# Residue replacements in a minibinder directed at a transglycosylase SLT domain

The target was a transglycosylase SLT domain-containing protein from Iamia majanohamensis.

Target sequence: MKRFLPLLLVAGMLLGATACSPEDISRDAIQKWFPDWAEDKAIRVAHCESRLQPDAVSPGGGNWGLFQINRASWERTVNNMGYDWSQMKDAYINSKVALHIFKVAGNSWQPWGCRHA

Starting binder sequence: MIEEMIERLRELAEELSKLDPESEEYMDKFYEAAGLKWRLAFAMGPENADKMYEIMKELKEIVGKPEYDIELNGILAAVSKLMGDPEEFEEEQ

Predicted structure:
């Protein structure tokens, strides 16, 4: 019913200069977690994967969020990091998990279909 | 090359068994081991998945920490996907 609200009252002010759009929130989340040298590519990969929409879920429910992270492959990892899978629609959590996967792959985008973006 | 990767993984597992999982040194060595597990899986290929699981079981017993084994399913699933796309595999080598 109600989200974490009081979104309506101060949404723009709470976001400040980071803006209100889902895309701006997504870029901010990526910039928070990824090192400077990887940020531009990470944004391109996320854009290709989800169009920078944090709440994106693939048909069938297999891939969630900003980086379209596969549930069957990564849910145990996500739980080990201290999160529930339902939180994978949060741009900051999804970006943090994406960074972990990137590092597990040896600082590589190989895990993603959009690796060439 | 495969045997050298496995021996290095055993060395890392011994080191990890003695480190505090909350420490920076643990995380540095954890990521080194994860990258090597990734490369080992590619080197062995999906047809050797059973052997890969046995190696991971051995390493898990050495480390004695459940988080060390958690990444295996993600790694193997991603490697199987990429081996259907050899171009991507070559680019990351």

Every structure and binding outcome described here was computed, not measured.

## Round 1: M83P

The replacement M83P put proline in the binder's fourth helix, where Met83 had no steady contact with the target. The variant underperformed the starting design in silico and could not be docked with confidence. Proline lacks a backbone amide hydrogen and may have distorted the helix beside binder Leu82, which rested on target Gln110.

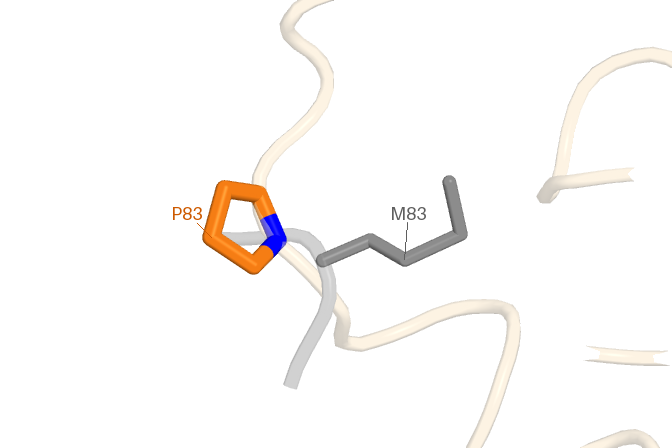
M83P, with the old side chain gray and the new one orange; target residues, blue in these close-ups, are too distant to appear. The close-ups each come from a single predicted structure, whose polar contacts are dashed; the text follows the consensus of the predictions, so the two can differ.

## Round 2: F89W and E92W

Two tryptophans entered the binder's terminal loop, where Phe89 had no lasting target contact and Glu92 only grazed target Gln110. The calculation disfavored the pair, and no reliable complex emerged. The loop may have accommodated the added bulk poorly, although the two effects could not be separated.

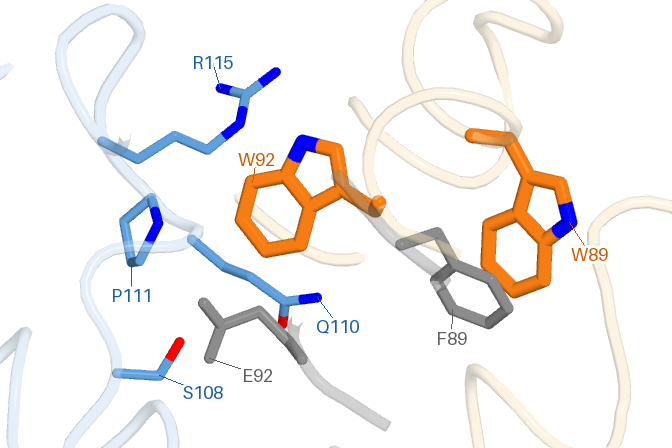
F89W and E92W superimposed on the earlier pose, with target Ser108, Gln110, Pro111 and Arg115.

## Round 3: E71A and I75Y

Both replacements lay in the binder's fourth helix. Glu71 had packed against and hydrogen-bonded to target Thr77 and His100, while Ile75 lay against target Val104. The variant came out behind in the prediction, with an uncertain binding mode. Alanine cannot form those side-chain hydrogen bonds and tyrosine may have crowded the valine, so either could have been responsible.

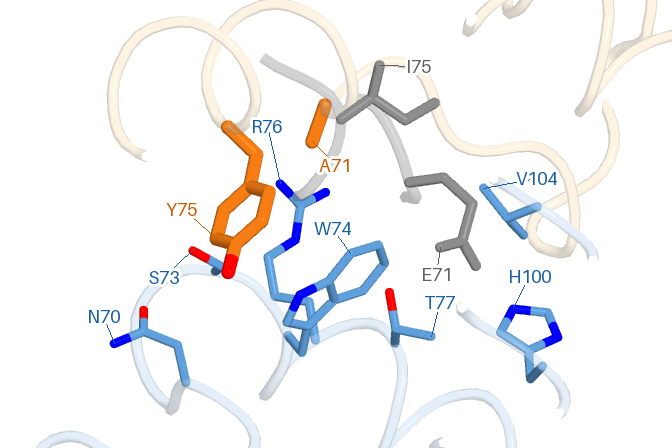
E71A and I75Y superimposed on the earlier pose, near target Trp74, Thr77, His100 and Val104.

## Round 4: E71I

Binder Glu71, the partner of target Thr77 and His100, was now replaced alone, by isoleucine. The result was a poorer predicted binder that lacked a well-defined position on the target. Isoleucine offers nonpolar surface but cannot accept a hydrogen bond, which suggested that packing alone was insufficient here.

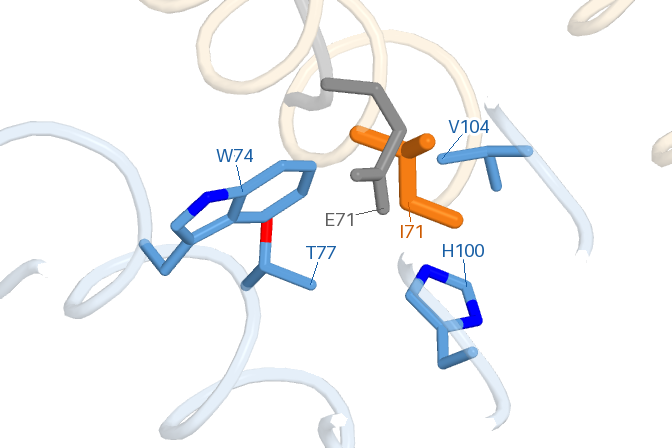
E71I with target Trp74, Thr77, His100 and Val104.

## Round 5: A34S

Ala34, in the binder's second helix, had packed against target Val104 and was changed to serine. This variant was predicted to bind more weakly, and its placement was unreliable. A hydroxyl pressed against valine would probably lose its water without gaining a polar partner, a cost that alanine avoids.

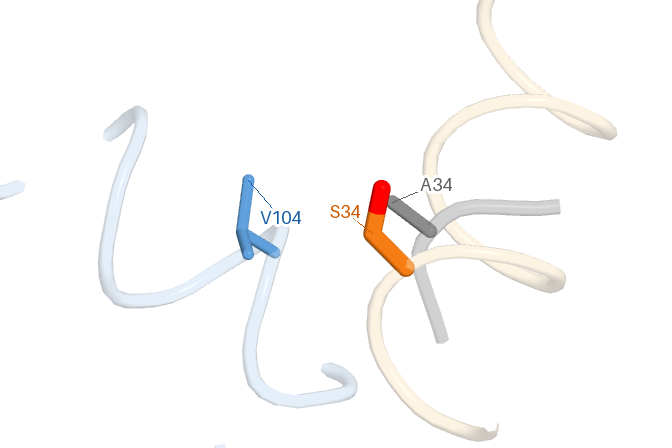
A34S beside target Val104.

## Round 6: E92K

This replacement reversed the charge of binder Glu92, a loop residue in only marginal contact with target Gln110. It underperformed in silico and gave no trustworthy pose. Repulsion from target Arg115, which lay near the loop, was conceivable, but so faint an original contact did not explain the result.

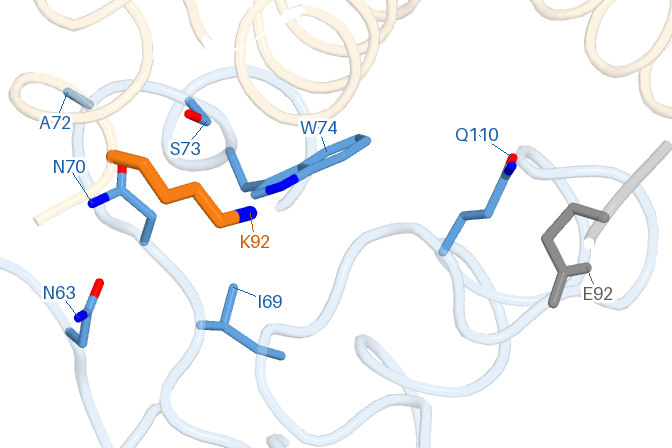
E92K superimposed on the earlier pose, with target residues including Ser73, Trp74 and Gln110.

## Round 7: E88D and F89H

In the binder's terminal loop, Glu88, which brushed target Arg115, was shortened to aspartate, and Phe89, which had no steady partner, became histidine. The calculation favored this variant, and it became the baseline. Neither new residue held a persistent target contact, so the interface offered no explanation. A less hydrophobic loop may have helped, but neither replacement could be credited individually.

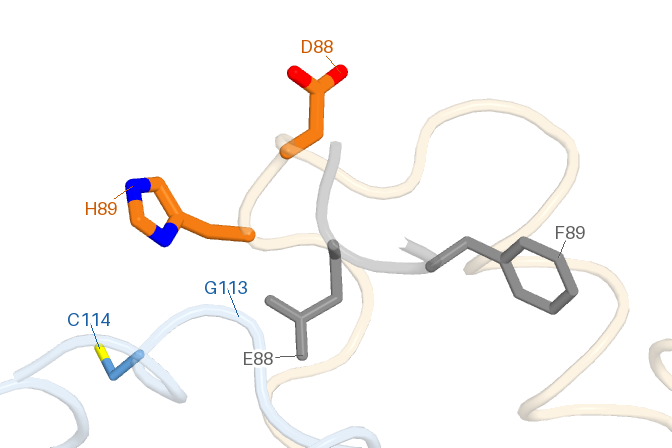
E88D and F89H, with the two binders superimposed, near target Gly113 and Cys114.

## Round 8: E71N and Q93Y

In the baseline, binder Glu71 packed against target Thr77 and His100 and hydrogen-bonded to the histidine, while the terminal Gln93 made no regular contact. Changing them to asparagine and tyrosine, respectively, gave a poorer predicted binder with an unresolved pose. The shorter, neutral asparagine may have failed to reach His100, though the tyrosine could also have contributed.

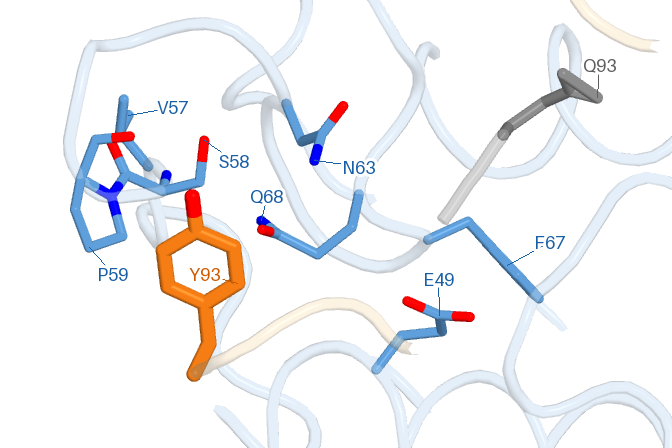
Q93Y superimposed on the earlier pose, with target residues including Glu49, Pro59 and Phe67.

## Round 9: L72D

Leu72, in the binder's fourth helix, had no steady contact with the target and was replaced by aspartate. The variant outperformed the baseline in silico by a wide margin and was carried forward. Asp72 made no steady contact either, but its neighbor Glu71 now also packed against target Trp74. The effect therefore appeared indirect, perhaps a small adjustment of the helix that seated the glutamate better.

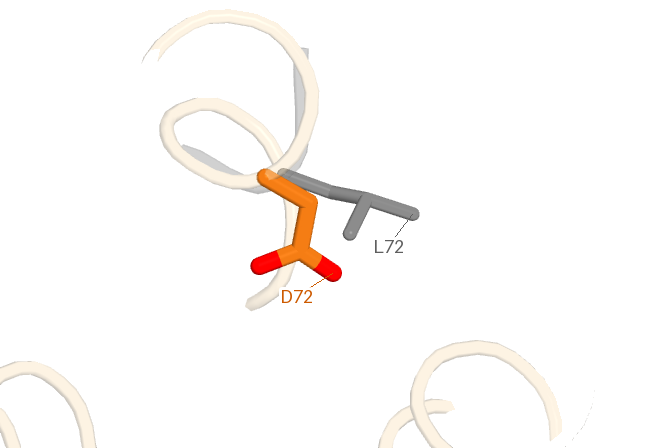
L72D, with no target residue close enough to be drawn.

## Round 10: I75V

This replacement trimmed one carbon from binder Ile75, which lay against target Val104. The variant was predicted to bind much more weakly, and no dependable arrangement of the two proteins was found. Since valine is also nonpolar and branched, the likely cause was a gap left by its shorter reach.

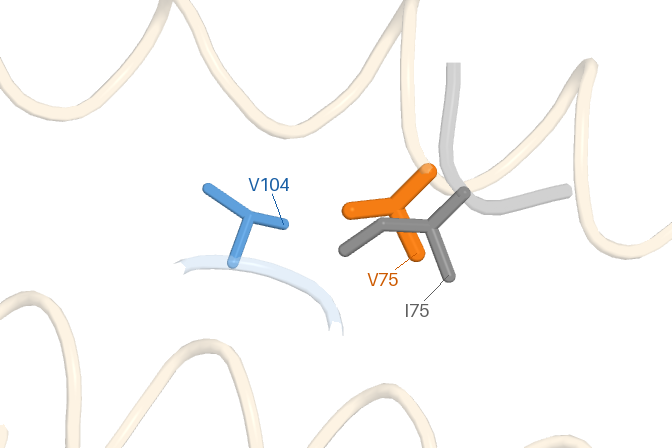
I75V beside target Val104.

## Round 11: I70V and E71F

Two adjacent residues of the binder's fourth helix changed together. Ile70 had covered target Arg76, Thr77 and Asn80, while Glu71 had packed against target Trp74, Thr77, His100 and Val104 and hydrogen-bonded to His100. The pair came out far behind in the prediction.

The binder shifted on the target. Val70 retained only Asn80, and Phe71 touched Thr77 and His100 without a hydrogen bond. Reduced reach at one position and lost polarity at the other may both have mattered.

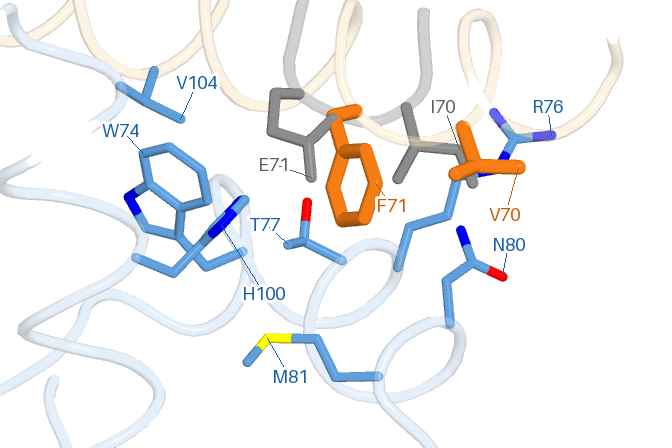
I70V and E71F with target Trp74, Arg76, Thr77, Asn80, His100 and Val104.

## Round 12: F42T and I70E

Phe42, in the binder's second helix, had rested on target Gln110, and Ile70, in the fourth, on target Arg76, Thr77 and Asn80. Their replacement by threonine and glutamate was strongly disfavored by the calculation, which left the docking uncertain. Glutamate might in principle pair with Arg76, but any such benefit was presumably outweighed by the loss of nonpolar packing at one or both sites.

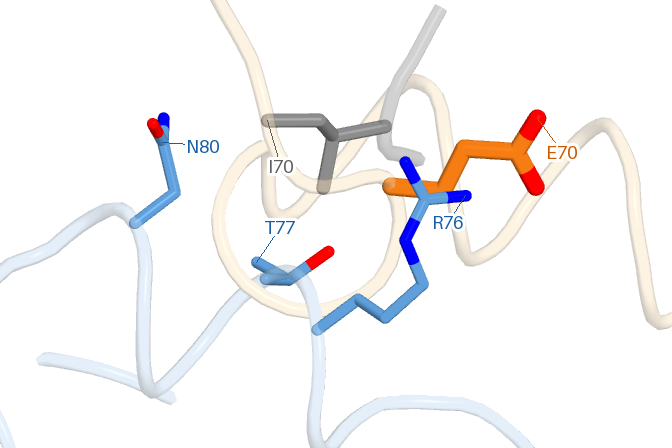
I70E superimposed on the earlier pose, with target Arg76, Thr77 and Asn80.

## Round 13: Y31L

Tyr31, in the binder's second helix, had hydrogen-bonded to target His100 and packed against His100, Lys103 and Val104. With leucine in its place, the design was a far poorer predicted binder and had no convincing pose. Leucine lacks both the broad ring and the hydroxyl, which together probably suited this partly polar surface.

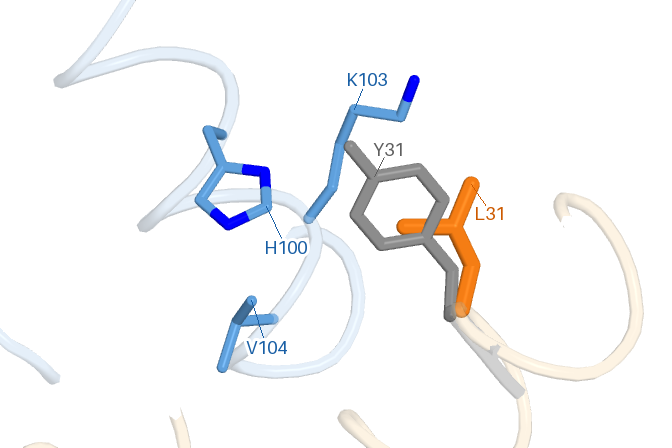
Y31L superimposed on the earlier pose, with target His100, Lys103 and Val104.

## Round 14: E71Q and A77G

In the binder's fourth helix, glutamine replaced Glu71, which hydrogen-bonded to target His100 and packed among Trp74, Thr77, His100 and Val104. Glycine replaced binder Ala77, which lightly touched target Ser73. The variant markedly underperformed in silico and could not be placed reliably. Glutamine keeps the length of glutamate, so the charge may have mattered, but glycine could equally have loosened the helix.

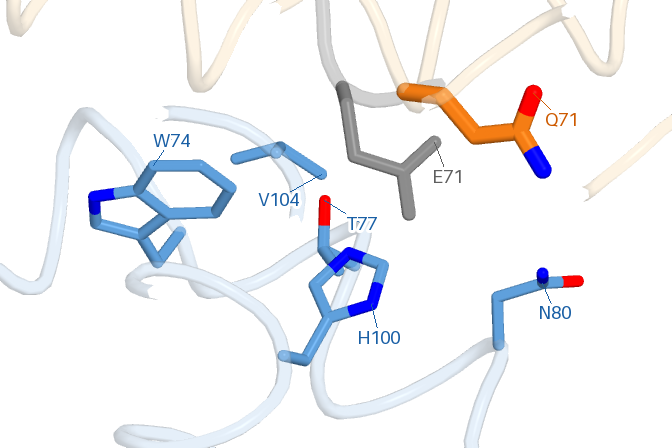
E71Q with target Trp74, Thr77, Asn80, His100 and Val104.

## Round 15: I75V and E92A

Binder Ile75, the contact for target Val104, was again shortened to valine, this time with alanine replacing loop residue Glu92, which by now had no steady partner. The combination came out far behind in the prediction, with its binding mode in doubt. I75V alone had done likewise in round 10, so it could account for the loss, and E92A evidently did not compensate.

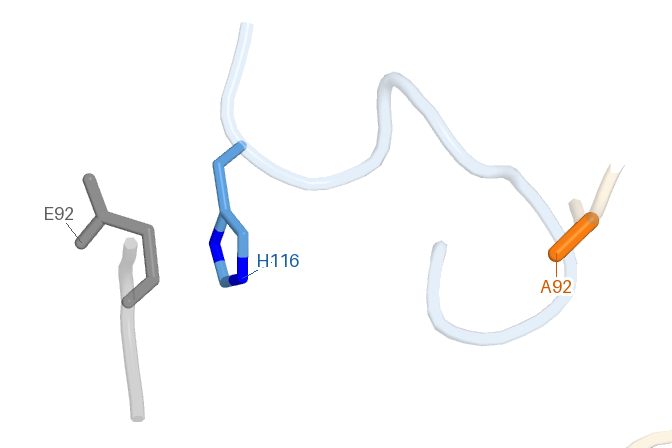
E92A superimposed on the earlier pose, near target His116.

## Round 16: E67R

Glu67, in the loop preceding the binder's fourth helix, had barely reached target Asn80 and was changed to arginine. The variant was predicted to bind more tightly and became the baseline. Arg67 both packed against Asn80 and hydrogen-bonded to it. Its longer side chain, tipped with hydrogen-bond donors, probably turned a glancing contact at the edge of the interface into a useful one.

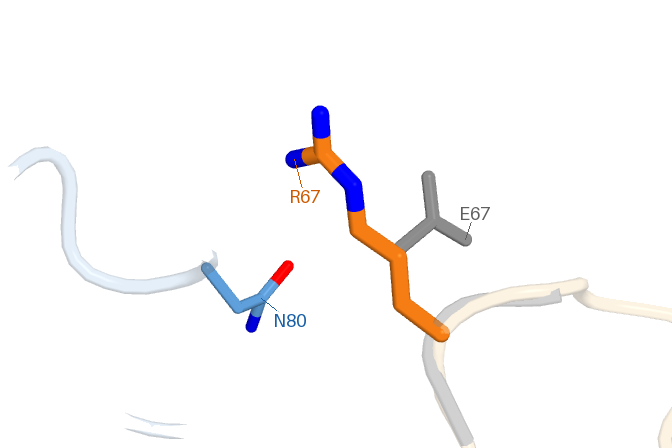
E67R with target Asn80.

## Round 17: L82F

Leu82, in the binder's fourth helix, had packed against target Gln110 and was enlarged to phenylalanine. The calculation strongly disfavored the replacement. Phe82 lay against target Arg115 instead, suggesting that the rigid ring did not fit the space occupied by leucine and that its new contact was a poor substitute.

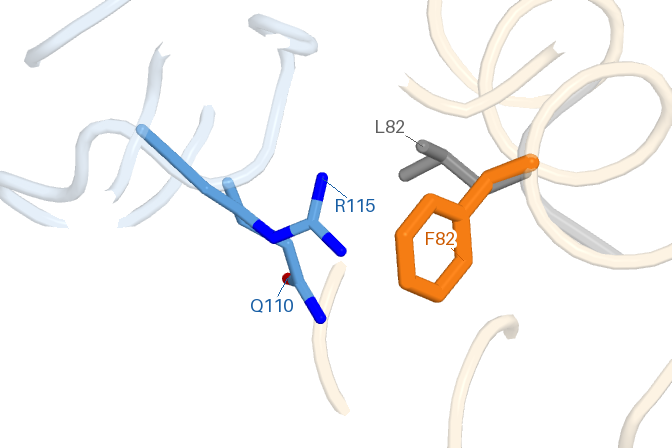
L82F with target Gln110 and Arg115.

## Round 18: H89Y

Binder His89, a loop residue without a lasting target contact, was exchanged for tyrosine. The variant underperformed the baseline in silico. Tyr89 found no steady partner either, so contacts did not account for the difference. Designs with phenylalanine or tryptophan here had also fared less well than those with histidine, hinting at a preference for a smaller, more polar ring, although those comparisons involved other replacements.

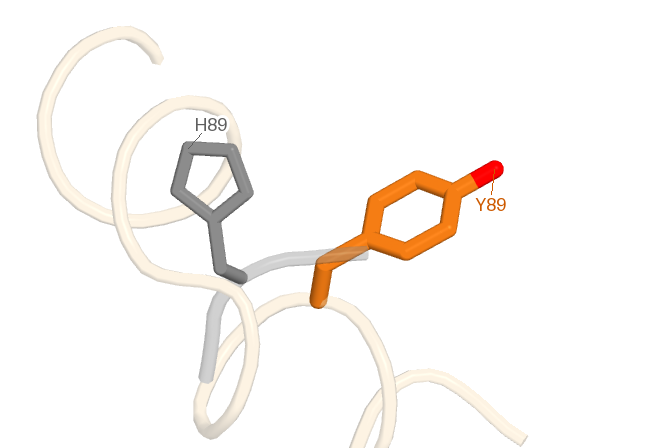
H89Y, with no target residue near enough to be shown.

## Round 19: F42R

Binder Phe42, which lay against target Gln110 from the second helix, was replaced alone, by arginine. Predicted binding was much weaker, and the complex could not be modelled with confidence. As with threonine in round 12, a polar side chain may have been unable to reproduce the flat, nonpolar face that the ring presented to the glutamine.

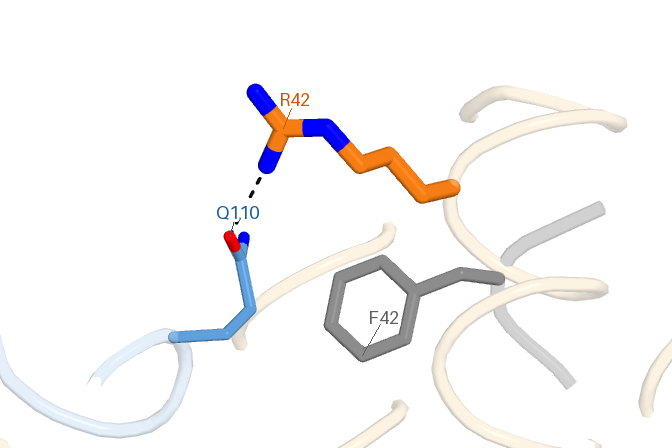
F42R beside target Gln110.

## The resulting design and the preferences of the target

The best design was that of round 16, which carried E67R, L72D, E88D and F89H. It far outperformed the starting design in silico, and its interface was predicted with confidence.

Final binder sequence: MIEEMIERLRELAEELSKLDPESEEYMDKFYEAAGLKWRLAFAMGPENADKMYEIMKELKEIVGKPRYDIEDNGILAAVSKLMGDPEDHEEEQ

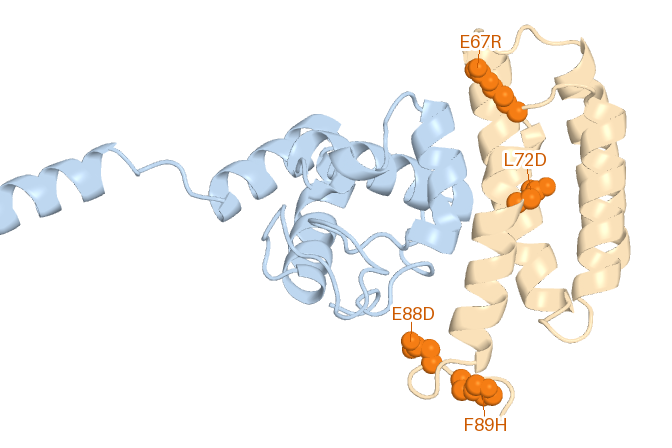
The final complex, with the target pale blue, the binder pale orange and the side chains that differ from the start as orange spheres.

The predictions favored a closely fitted core around target His100 and Val104. His100 was best served by the hydrogen-bonding ring of binder Tyr31 and the carboxylate of binder Glu71; every variant that replaced Glu71 came out behind, although only isoleucine was tried alone. Val104 called for nonpolar side chains of particular sizes, alanine at binder position 34 and isoleucine at 75. Backbone hydrogen bonds joined binder Gly35 to target Val104, binder Gly74 to target Ser73, and the binder's Asn73 side chain to target Ala72, but these binder positions were never varied.

Around target Gln110, the calculations favored phenylalanine at binder position 42 and leucine at 82. Binder Trp38, also untested, hydrogen-bonded to this glutamine and packed against it and target Trp74, Ala105 and Pro111. On the other flank, binder Ile70 covered target Arg76, Thr77 and Asn80, and a long hydrogen-bond donor at position 67 was preferred for reaching Asn80. Binder Asp88 formed a salt bridge with target Arg115 in the final model, although none was evident when it was introduced. Aspartate at binder position 72 was strongly favored without a steady contact of its own.

The changes to avoid, according to the predictions, were removing the polar partners of target His100, shrinking or adding polarity to the side chains against target Val104, and placing arginine at binder position 42 or phenylalanine at 82. Proline at binder position 83, and bulkier rings or a charge reversal in the terminal loop, were also disfavored.